# Reading an antibody interface with a HicB-like antitoxin

The target is a bacterial HicB-like antitoxin domain-containing protein, or possibly one domain of it: MKFTIEVDQEIDGRWIAEILEIPGVLKYGNSQHEAIAQAEALALRVLAERIEEGEQLVEPISITFAA

The starting binder is an antibody Fv: VH: QITLKESGPTLVKPTQTLTLTCTFSGFSLVLDNAGVSWIRQPPGKALEWLASIHVANEKYNNPSLKSRLTVTKDTSKNQVVLTMTNMDPVDTATYYCARGEVSYRYGLRFSIWGQGTLVTVSS VL: DIQMTQSPSSLSTSVGDRVTITCRASQDIRNYLAWYQQKPGKAPKLLIYAADNLESGVASRFSGSGSGTDFTFTISSLQPEDVATYFCQQWDIGAVTFGQGTKLEIK

Modelled complex:
Amino acid sequence: MKFTIEVDQEIDGRWIAEILEIPGVLKYGNSQHEAIAQAEALALRVLAERIEEGEQLVEPISITFAA
Amino acid sequence: QITLKESGPTLVKPTQTLTLTCTFSGFSLVLDNAGVSWIRQPPGKALEWLASIHVANEKYNNPSLKSRLTVTKDTSKNQVVLTMTNMDPVDTATYYCARGEVSYRYGLRFSIWGQGTLVTVSS
Amino acid sequence: DIQMTQSPSSLSTSVGDRVTITCRASQDIRNYLAWYQQKPGKAPKLLIYAADNLESGVASRFSGSGSGTDFTFTISSLQPEDVATYFCQQWDIGAVTFGQGTKLEIK
Repeated sequence: MKFTIEVDQEIDGRWIAEILEIPGVLKYGNSQHEAIAQAEALALRVLAERIEEGEQLVEPISITFAA
Repeated sequence: QITLKESGPTLVKPTQTLTLTCTFSGFSLVLDNAGVSWIRQPPGKALEWLASIHVANEKYNNPSLKSRLTVTKDTSKNQVVLTMTNMDPVDTATYYCARGEVSYRYGLRFSIWGQGTLVTVSS
Repeated sequence: DIQMTQSPSSLSTSVGDRVTITCRASQDIRNYLAWYQQKPGKAPKLLIYAADNLESGVASRFSGSGSGTDFTFTISSLQPEDVATYFCQQWDIGAVTFGQGTKLEIK
């Protein structure tokens, strides 16, 4: 499965990253790299929760983050 | 159809801990990329956001109340629980739970609300 | 933390009139502002989100505009059923603040 990262810088200098395929997966960071890493980590936790609650993914599981 | 309903005590004494349960249906806090938030309204006053819980146990608390609040979810029961410690008469309010949606494009909005429950704090 | 200043605090006007309510944020909140209607004894109802997006099922006489710090909510032609209190709501980094409300009445 493939996730799209959008990243932007706010007027106050903070960075924001969002995973478009999962609305509400968005994170702020003090750098672009930090914001992206935080959004990716949250997306992985969302997938883990969905698997634990019974979602069946096609195996082998492949996860790609693309900007 | 999406619904939310608040339940819990309507009268608590000062210093006691309040526990409220939000029972919802028509959406999933795991599959639907939605959150549940607690918002209160003292009689005749403004709404005050308390806490939110989103997918993957992402939690947010009102900074001014942070030490008093705990929010948890039970996905098997479609429930979110708010615990608020050290209640005081100024905490007398109608307590709502609401379904929240957030994105970078649209920000945060509360699309569907429960009917609310009045909690009175008095001796 | 962000303060929301809503004006006026109350407004009395006639059926068919144009109604304008404003919210001002203490700092830039982009378009992250929603408007709610609340009738006595009822929960708030979402009308407008992201400053100018009409919620599904909401009448087209309601609209919103603005960005940054200054936001406006408009009822193009007031109807009897629009008697309510109206609140704005902002969002910033997981925190939420509501305006103090505008009580709208028909004279």

Antibody residues carry the prefix VH or VL, and numbering is sequential along each chain. All structures and changes in binding described here are computed predictions, not experimental observations.

The site has a helical part, formed by target L42, R45, V46, E49, R50 and E53, which faces CDR-H1, CDR-H2 and the nearby VH framework. CDR-H3 and VL meet the strands, where acidic target residues such as D8 and E10 mix with basic R14 and hydrophobic I16, L26 and Y28. The target loop containing P23 and G24 also takes part.

Each round makes one mutation in the current lead, initially the starting Fv, and is judged against that lead.

## The helix and the acidic strands

Round 1 makes VH V30G in CDR-H1, and predicted affinity is lower. The valine rests against target E49, R50 and E53 while its backbone hydrogen-bonds to R50. Glycine keeps that bond but has no side chain to cover the helix. Even charged residues offer nonpolar stems to lean on, and losing that fit, perhaps along with some loop rigidity, probably explains the drop.

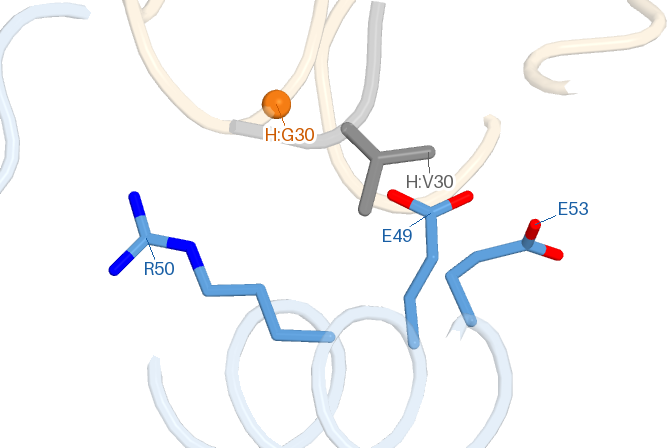
VH V30G beside target E49, R50 and E53, with the old side chain in gray, the new in orange and target residues in blue. Each close-up shows one of several predicted models, with close polar atoms joined by dashes; the text follows the consensus of the predictions, so the two can differ.

In round 2, VH Y104H in CDR-H3 is predicted to be tolerated, with no clear gain. Both rings lie against target D8 and I16, and the backbone hydrogen bond to E18 persists. The side-chain hydrogen bond moves from target D8 to E10, apparently an even trade, so the current lead keeps tyrosine.

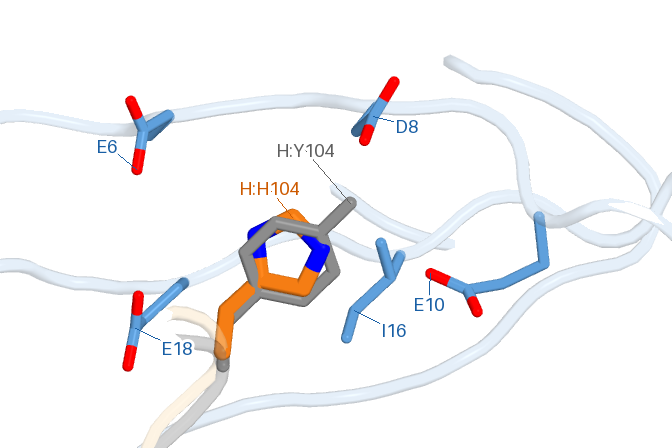
VH Y104H among target E6, D8, E10, I16 and E18.

Round 3 tries VH Y104K, which is predicted to be advantageous. Where tyrosine offers target D8 a hydrogen bond, lysine forms salt bridges with E6 and D8. Its long chain runs along E6, I16 and E18, and the backbone bond to E18 survives. A full positive charge seems to suit this acidic patch better than tyrosine or the mostly neutral histidine. VH K104 is carried forward.

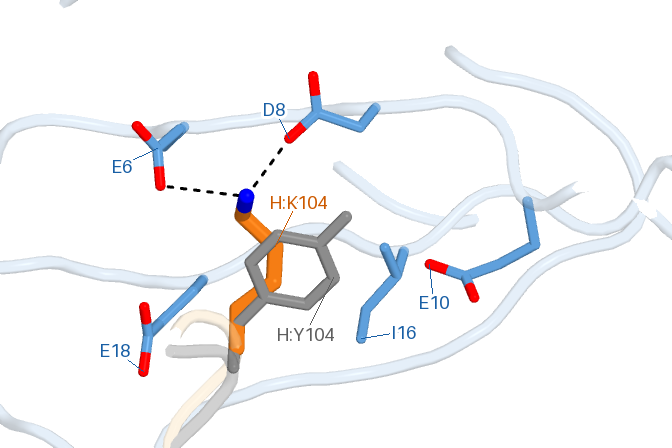
VH Y104K with target E6, D8, E10, I16 and E18.

## Around target R14 and Y28

With VL I93E in CDR-L3, round 4 gives higher predicted affinity. Isoleucine sits against target R14 and Y28 without answering the arginine's charge. Glutamate stays against Y28 and forms a salt bridge with R14, a plausible source of the gain. Although VH V102 loses its contact with target L26, VL E93 joins the current lead.

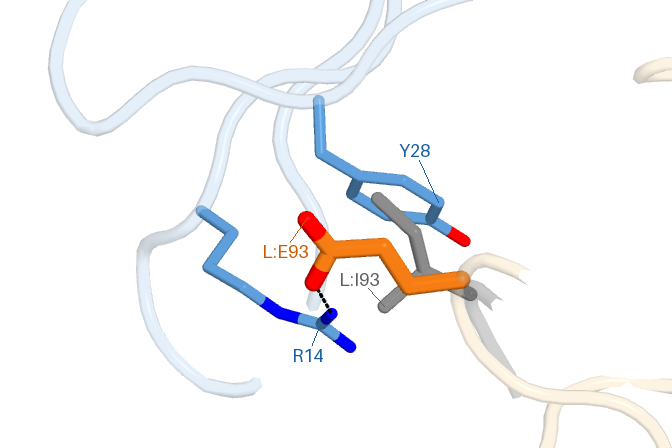
VL I93E next to target R14 and Y28.

Round 5 follows with VL E93W, and predicted affinity falls. Tryptophan spreads over target E10, I16, L26 and Y28 and hydrogen-bonds to E10. However, the salt bridge to target R14 disappears, as does that from neighbouring VL D92. The large ring may fit poorly here despite touching more surface. Glutamate stays.

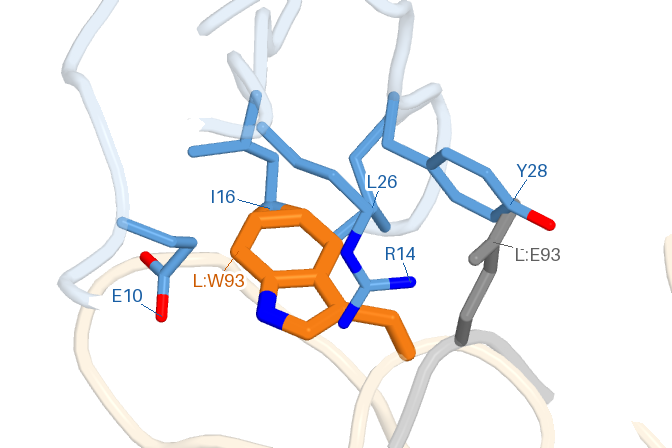
VL E93W amid target E10, R14, I16, L26 and Y28.

## The VH loops along the helix

Round 6 introduces VH V55S in CDR-H2 and leaves predicted affinity about the same. Valine makes a hydrophobic contact with target V46, whereas serine only grazes V46 and E49. Meanwhile VH V102 regains target L26. Either the V46 contact is worth little or its loss is offset, and the current lead retains valine.

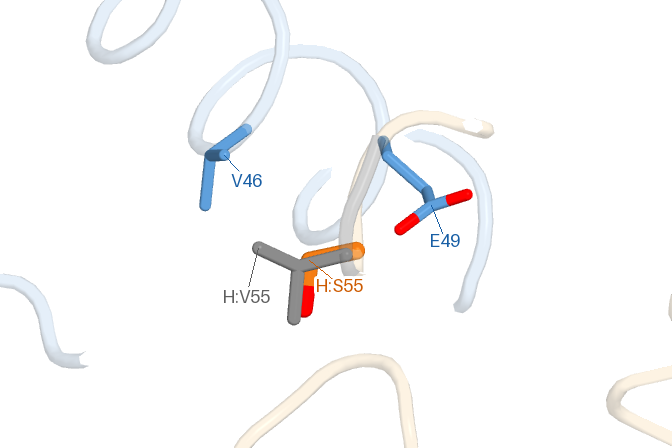
VH V55S near target V46 and E49.

VH E58F, the CDR-H2 mutation of round 7, is predicted to be severely damaging. Glutamate forms salt bridges with target K27 and R45, linking a strand to the helix, and also touches L42. Phenylalanine merely leans against K27. Leaving these positive charges without their acidic partner is the likely cost, and the mutation is dropped.

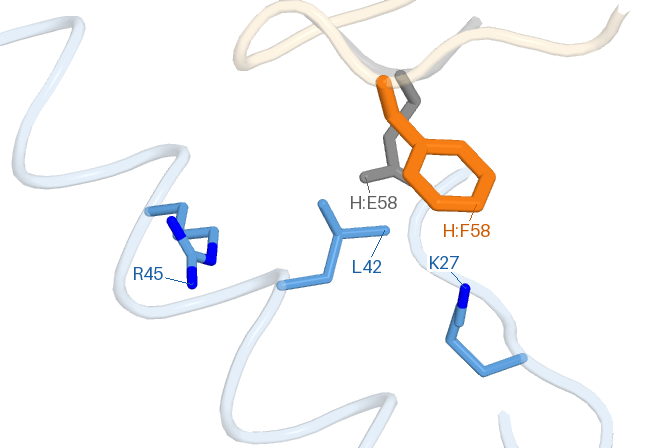
VH E58F with target K27, L42 and R45.

Round 8 tests VH E58M, and predicted affinity is again far lower. Methionine is flexible, closer to glutamate in shape, and preserves the contact with target L42, yet it cannot form the salt bridges. Taken together, the two replacements suggest that charge is what matters most here. VH E58 remains.

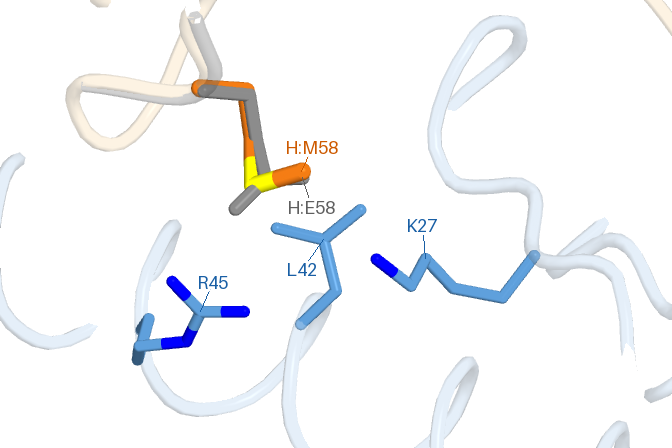
VH E58M facing target K27, L42 and R45.

In round 9, VH L31F in CDR-H1 raises predicted affinity. Leucine lies against target R50 and makes a backbone hydrogen bond to it. Phenylalanine gives up that bond but reaches across both R50 and E53, and VH V102 recovers its contact with target L26. A flat ring may cover these long helical side chains better than a branched one does. The current lead takes on VH F31.

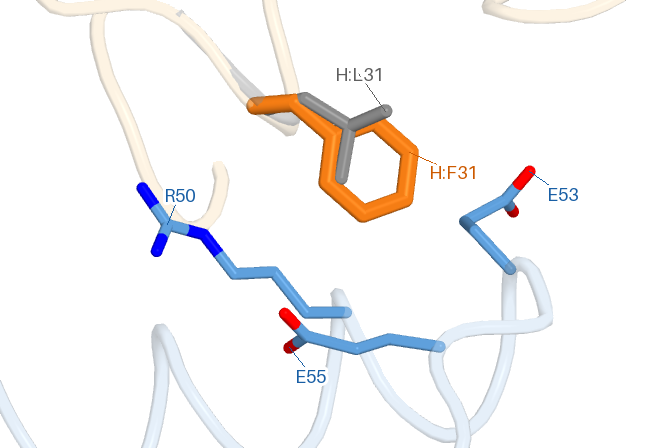
VH L31F alongside target R50, E53 and E55.

Round 10 makes VH L29I in the same loop, with essentially no change in predicted affinity. Leucine only brushes target E49, and isoleucine has no lasting contact with the target. A conservative swap so far to the margin probably has little to win or lose. Leucine is kept.

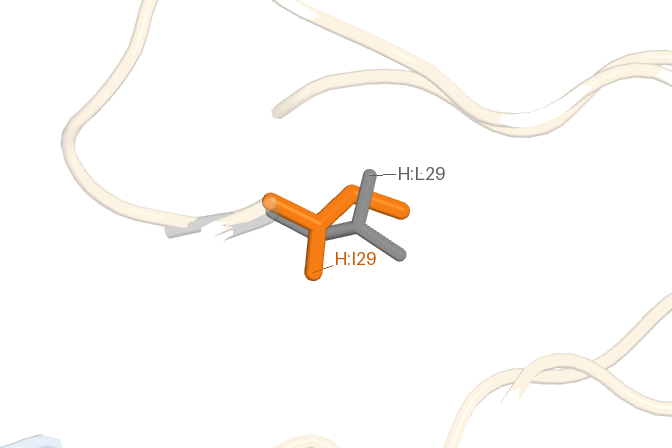
VH L29I, with no target residue near enough to be drawn.

## The strands and adjoining loops

Round 11 brings VL E93K, a charge reversal predicted to be damaging. Lysine still lies against target Y28 and finds a salt bridge with D12, while VL W91 also comes to touch Y28. But a positive charge now sits close to target R14, where glutamate supplies a negative one. Repulsion plausibly outweighs the new contacts, and the current lead is unchanged.

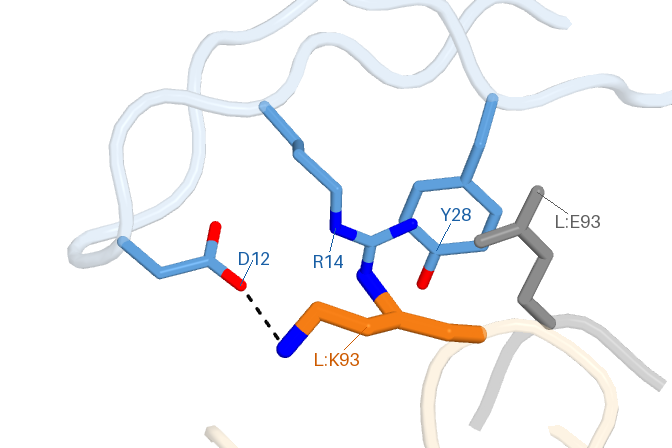
VL E93K beside target D12, R14 and Y28.

The CDR-H1 mutation VH N33M is predicted to be tolerated in round 12. In the current lead, asparagine touches target P23 and hydrogen-bonds to the backbone of G24. Methionine loses that bond but nestles against both residues. Polar and nonpolar contact appear to serve about equally on this loop, and asparagine stays.

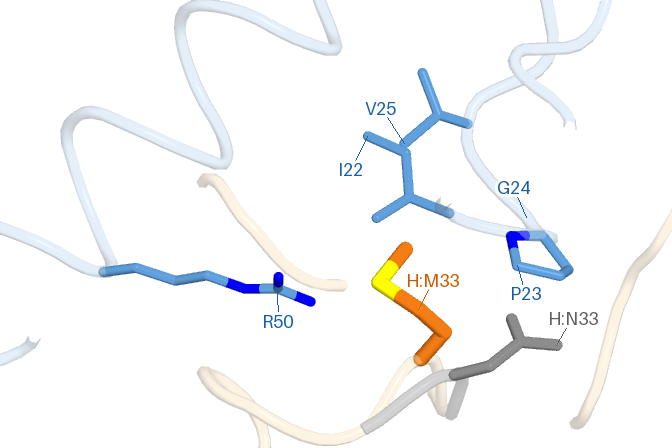
VH N33M by target I22, P23, G24, V25 and R50.

In round 13, VL R30S in CDR-L1 sharply lowers predicted affinity. Arginine extends along target E10 and forms a salt bridge with it, whereas the short, neutral serine makes no stable contact. VH V102 also slips away from target L26, but that happens in favorable round 4 too. The lost charge pair is therefore the likelier cause, and arginine is retained.

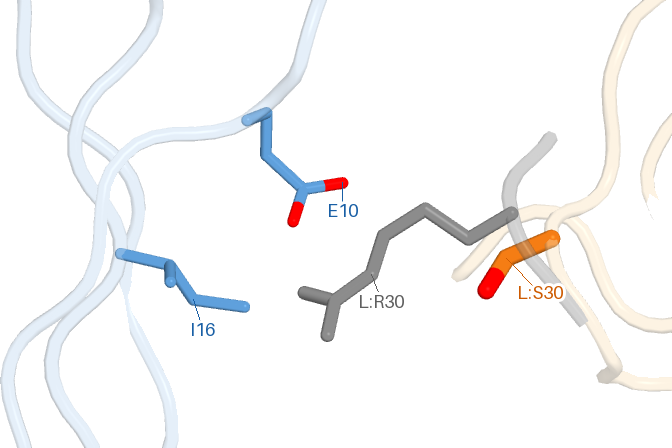
VL R30S with target E10 and I16.

Round 14 puts VH V102P into CDR-H3, and predicted affinity holds roughly level. Valine touches target G24 and L26, while proline keeps only L26. Farther away, VH V55 picks up target L42 and VH A56 loses its backbone hydrogen bond to target E49. These shifts may cancel out, and proline is not adopted.

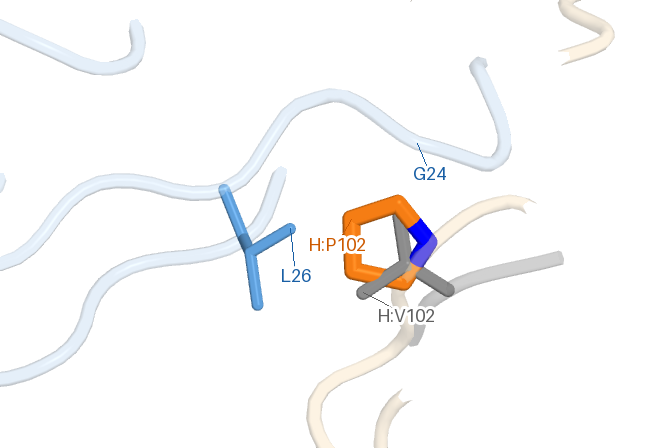
VH V102P next to target G24 and L26.

Next door, VH S103N is predicted to be tolerated in round 15. Serine is only loosely in reach of target E18 and L26. Asparagine also approaches P23 and G24, but just as faintly. Neither engages the target firmly, which would explain the lack of effect, and serine remains.

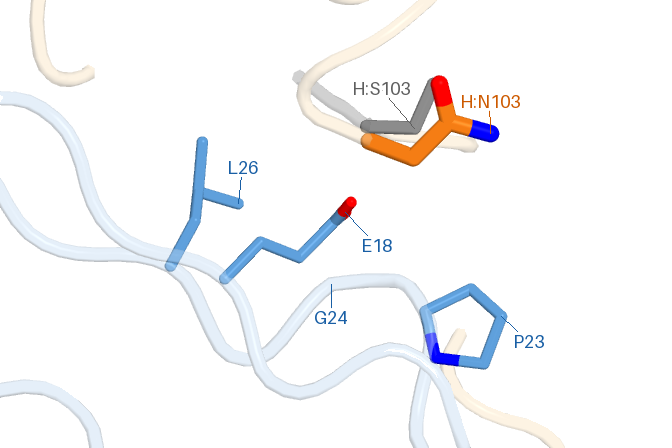
VH S103N near target E18, P23, G24 and L26.

Round 16 tries VL E93Y, for which predicted affinity is lower. Tyrosine settles against target L26, K27 and Y28, but target R14 loses its salt bridges to VL positions 92 and 93, and VH V102 parts from target L26. As with tryptophan, a bulky ring seems to disturb more than it contributes. The mutation is discarded.

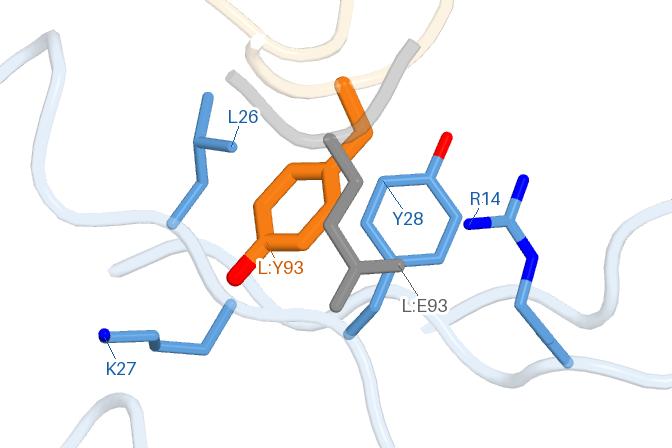
VL E93Y among target R14, L26, K27 and Y28.

VL E93G removes the side chain in round 17, and predicted affinity is about unchanged. Glycine hardly reaches target R14 or Y28, and VL D92 exchanges its salt bridge with R14 for a backbone hydrogen bond. Lost salt bridges alone therefore cannot explain the aromatic results. Perhaps glycine lets the loop adjust and compensate, while a large side chain fares well here only if its charge complements R14. The current lead keeps glutamate.

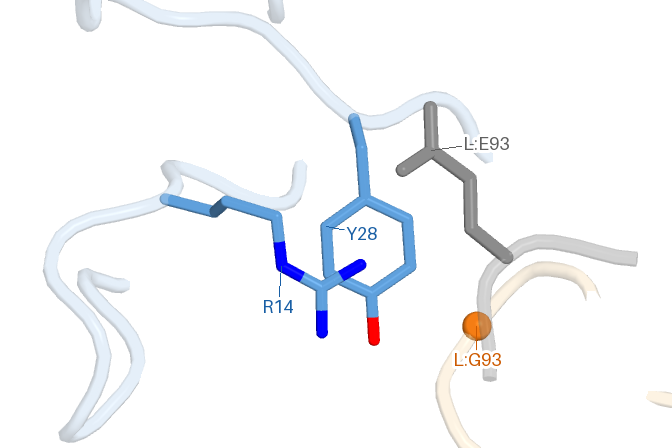
VL E93G beside target R14 and Y28.

## The helix at target R45 and V46

Round 18 makes VH A56L in CDR-H2, which is predicted to be strongly damaging. Alanine tucks against target R45 and V46, with its backbone hydrogen-bonded to E49. Leucine loses these contacts and meets L42 instead, and framework residue VH T75 loses its hydrogen bond to target E53. The larger side chain probably lacks room and shifts the antibody on the helix. Alanine stays.

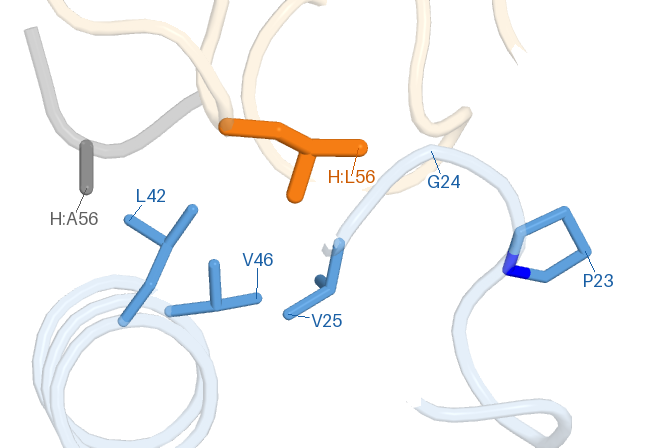
VH A56L, with the old binder overlaid on the new pose, near target P23, G24, V25, L42 and V46.

## The whole interface

The best design carries VH Y104K, VL I93E and VH L31F. Its predicted affinity is far higher than that of the starting Fv, and its interface is modelled with confidence.

Its sequence is: VH: QITLKESGPTLVKPTQTLTLTCTFSGFSLVFDNAGVSWIRQPPGKALEWLASIHVANEKYNNPSLKSRLTVTKDTSKNQVVLTMTNMDPVDTATYYCARGEVSKRYGLRFSIWGQGTLVTVSS VL: DIQMTQSPSSLSTSVGDRVTITCRASQDIRNYLAWYQQKPGKAPKLLIYAADNLESGVASRFSGSGSGTDFTFTISSLQPEDVATYFCQQWDEGAVTFGQGTKLEIK

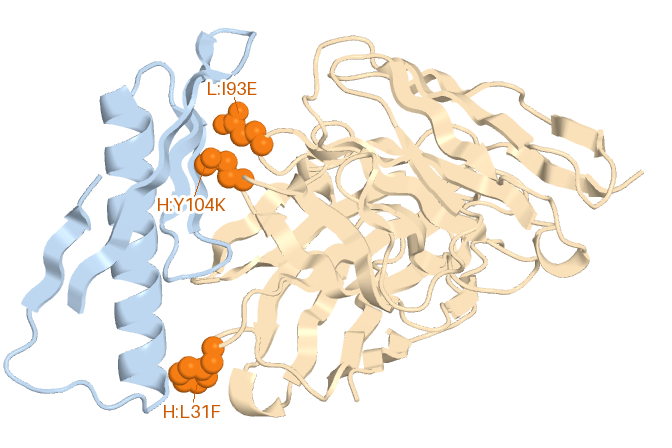
The final complex, with the target in pale blue, the binder in pale orange and the side chains that differ from the start as orange spheres.

Against this target, the predictions favor matching charge patch by patch. The acidic strands call for long, positive side chains: lysine at VH 104 for target E6 and D8, and arginine at VL 30 for target E10. Target K27 and R45 call for glutamate at VH 58, where both hydrophobic replacements fare far worse. Beside target R14, glutamate is favored at VL 93 and glycine does about as well, while isoleucine, lysine, tryptophan and tyrosine do less well.

Along the helix, the predictions favor a close fit in size: valine over glycine at VH 30, an aromatic ring at VH 31 to cover target R50 and E53, and a small alanine at VH 56. VH positions 29, 33, 55, 102 and 103 each accept the one replacement tried, without benefit. The changes to avoid are those that strip the charge from VH 58 or VL 30, crowd VH 56, or place a bulky ring or a positive charge at VL 93.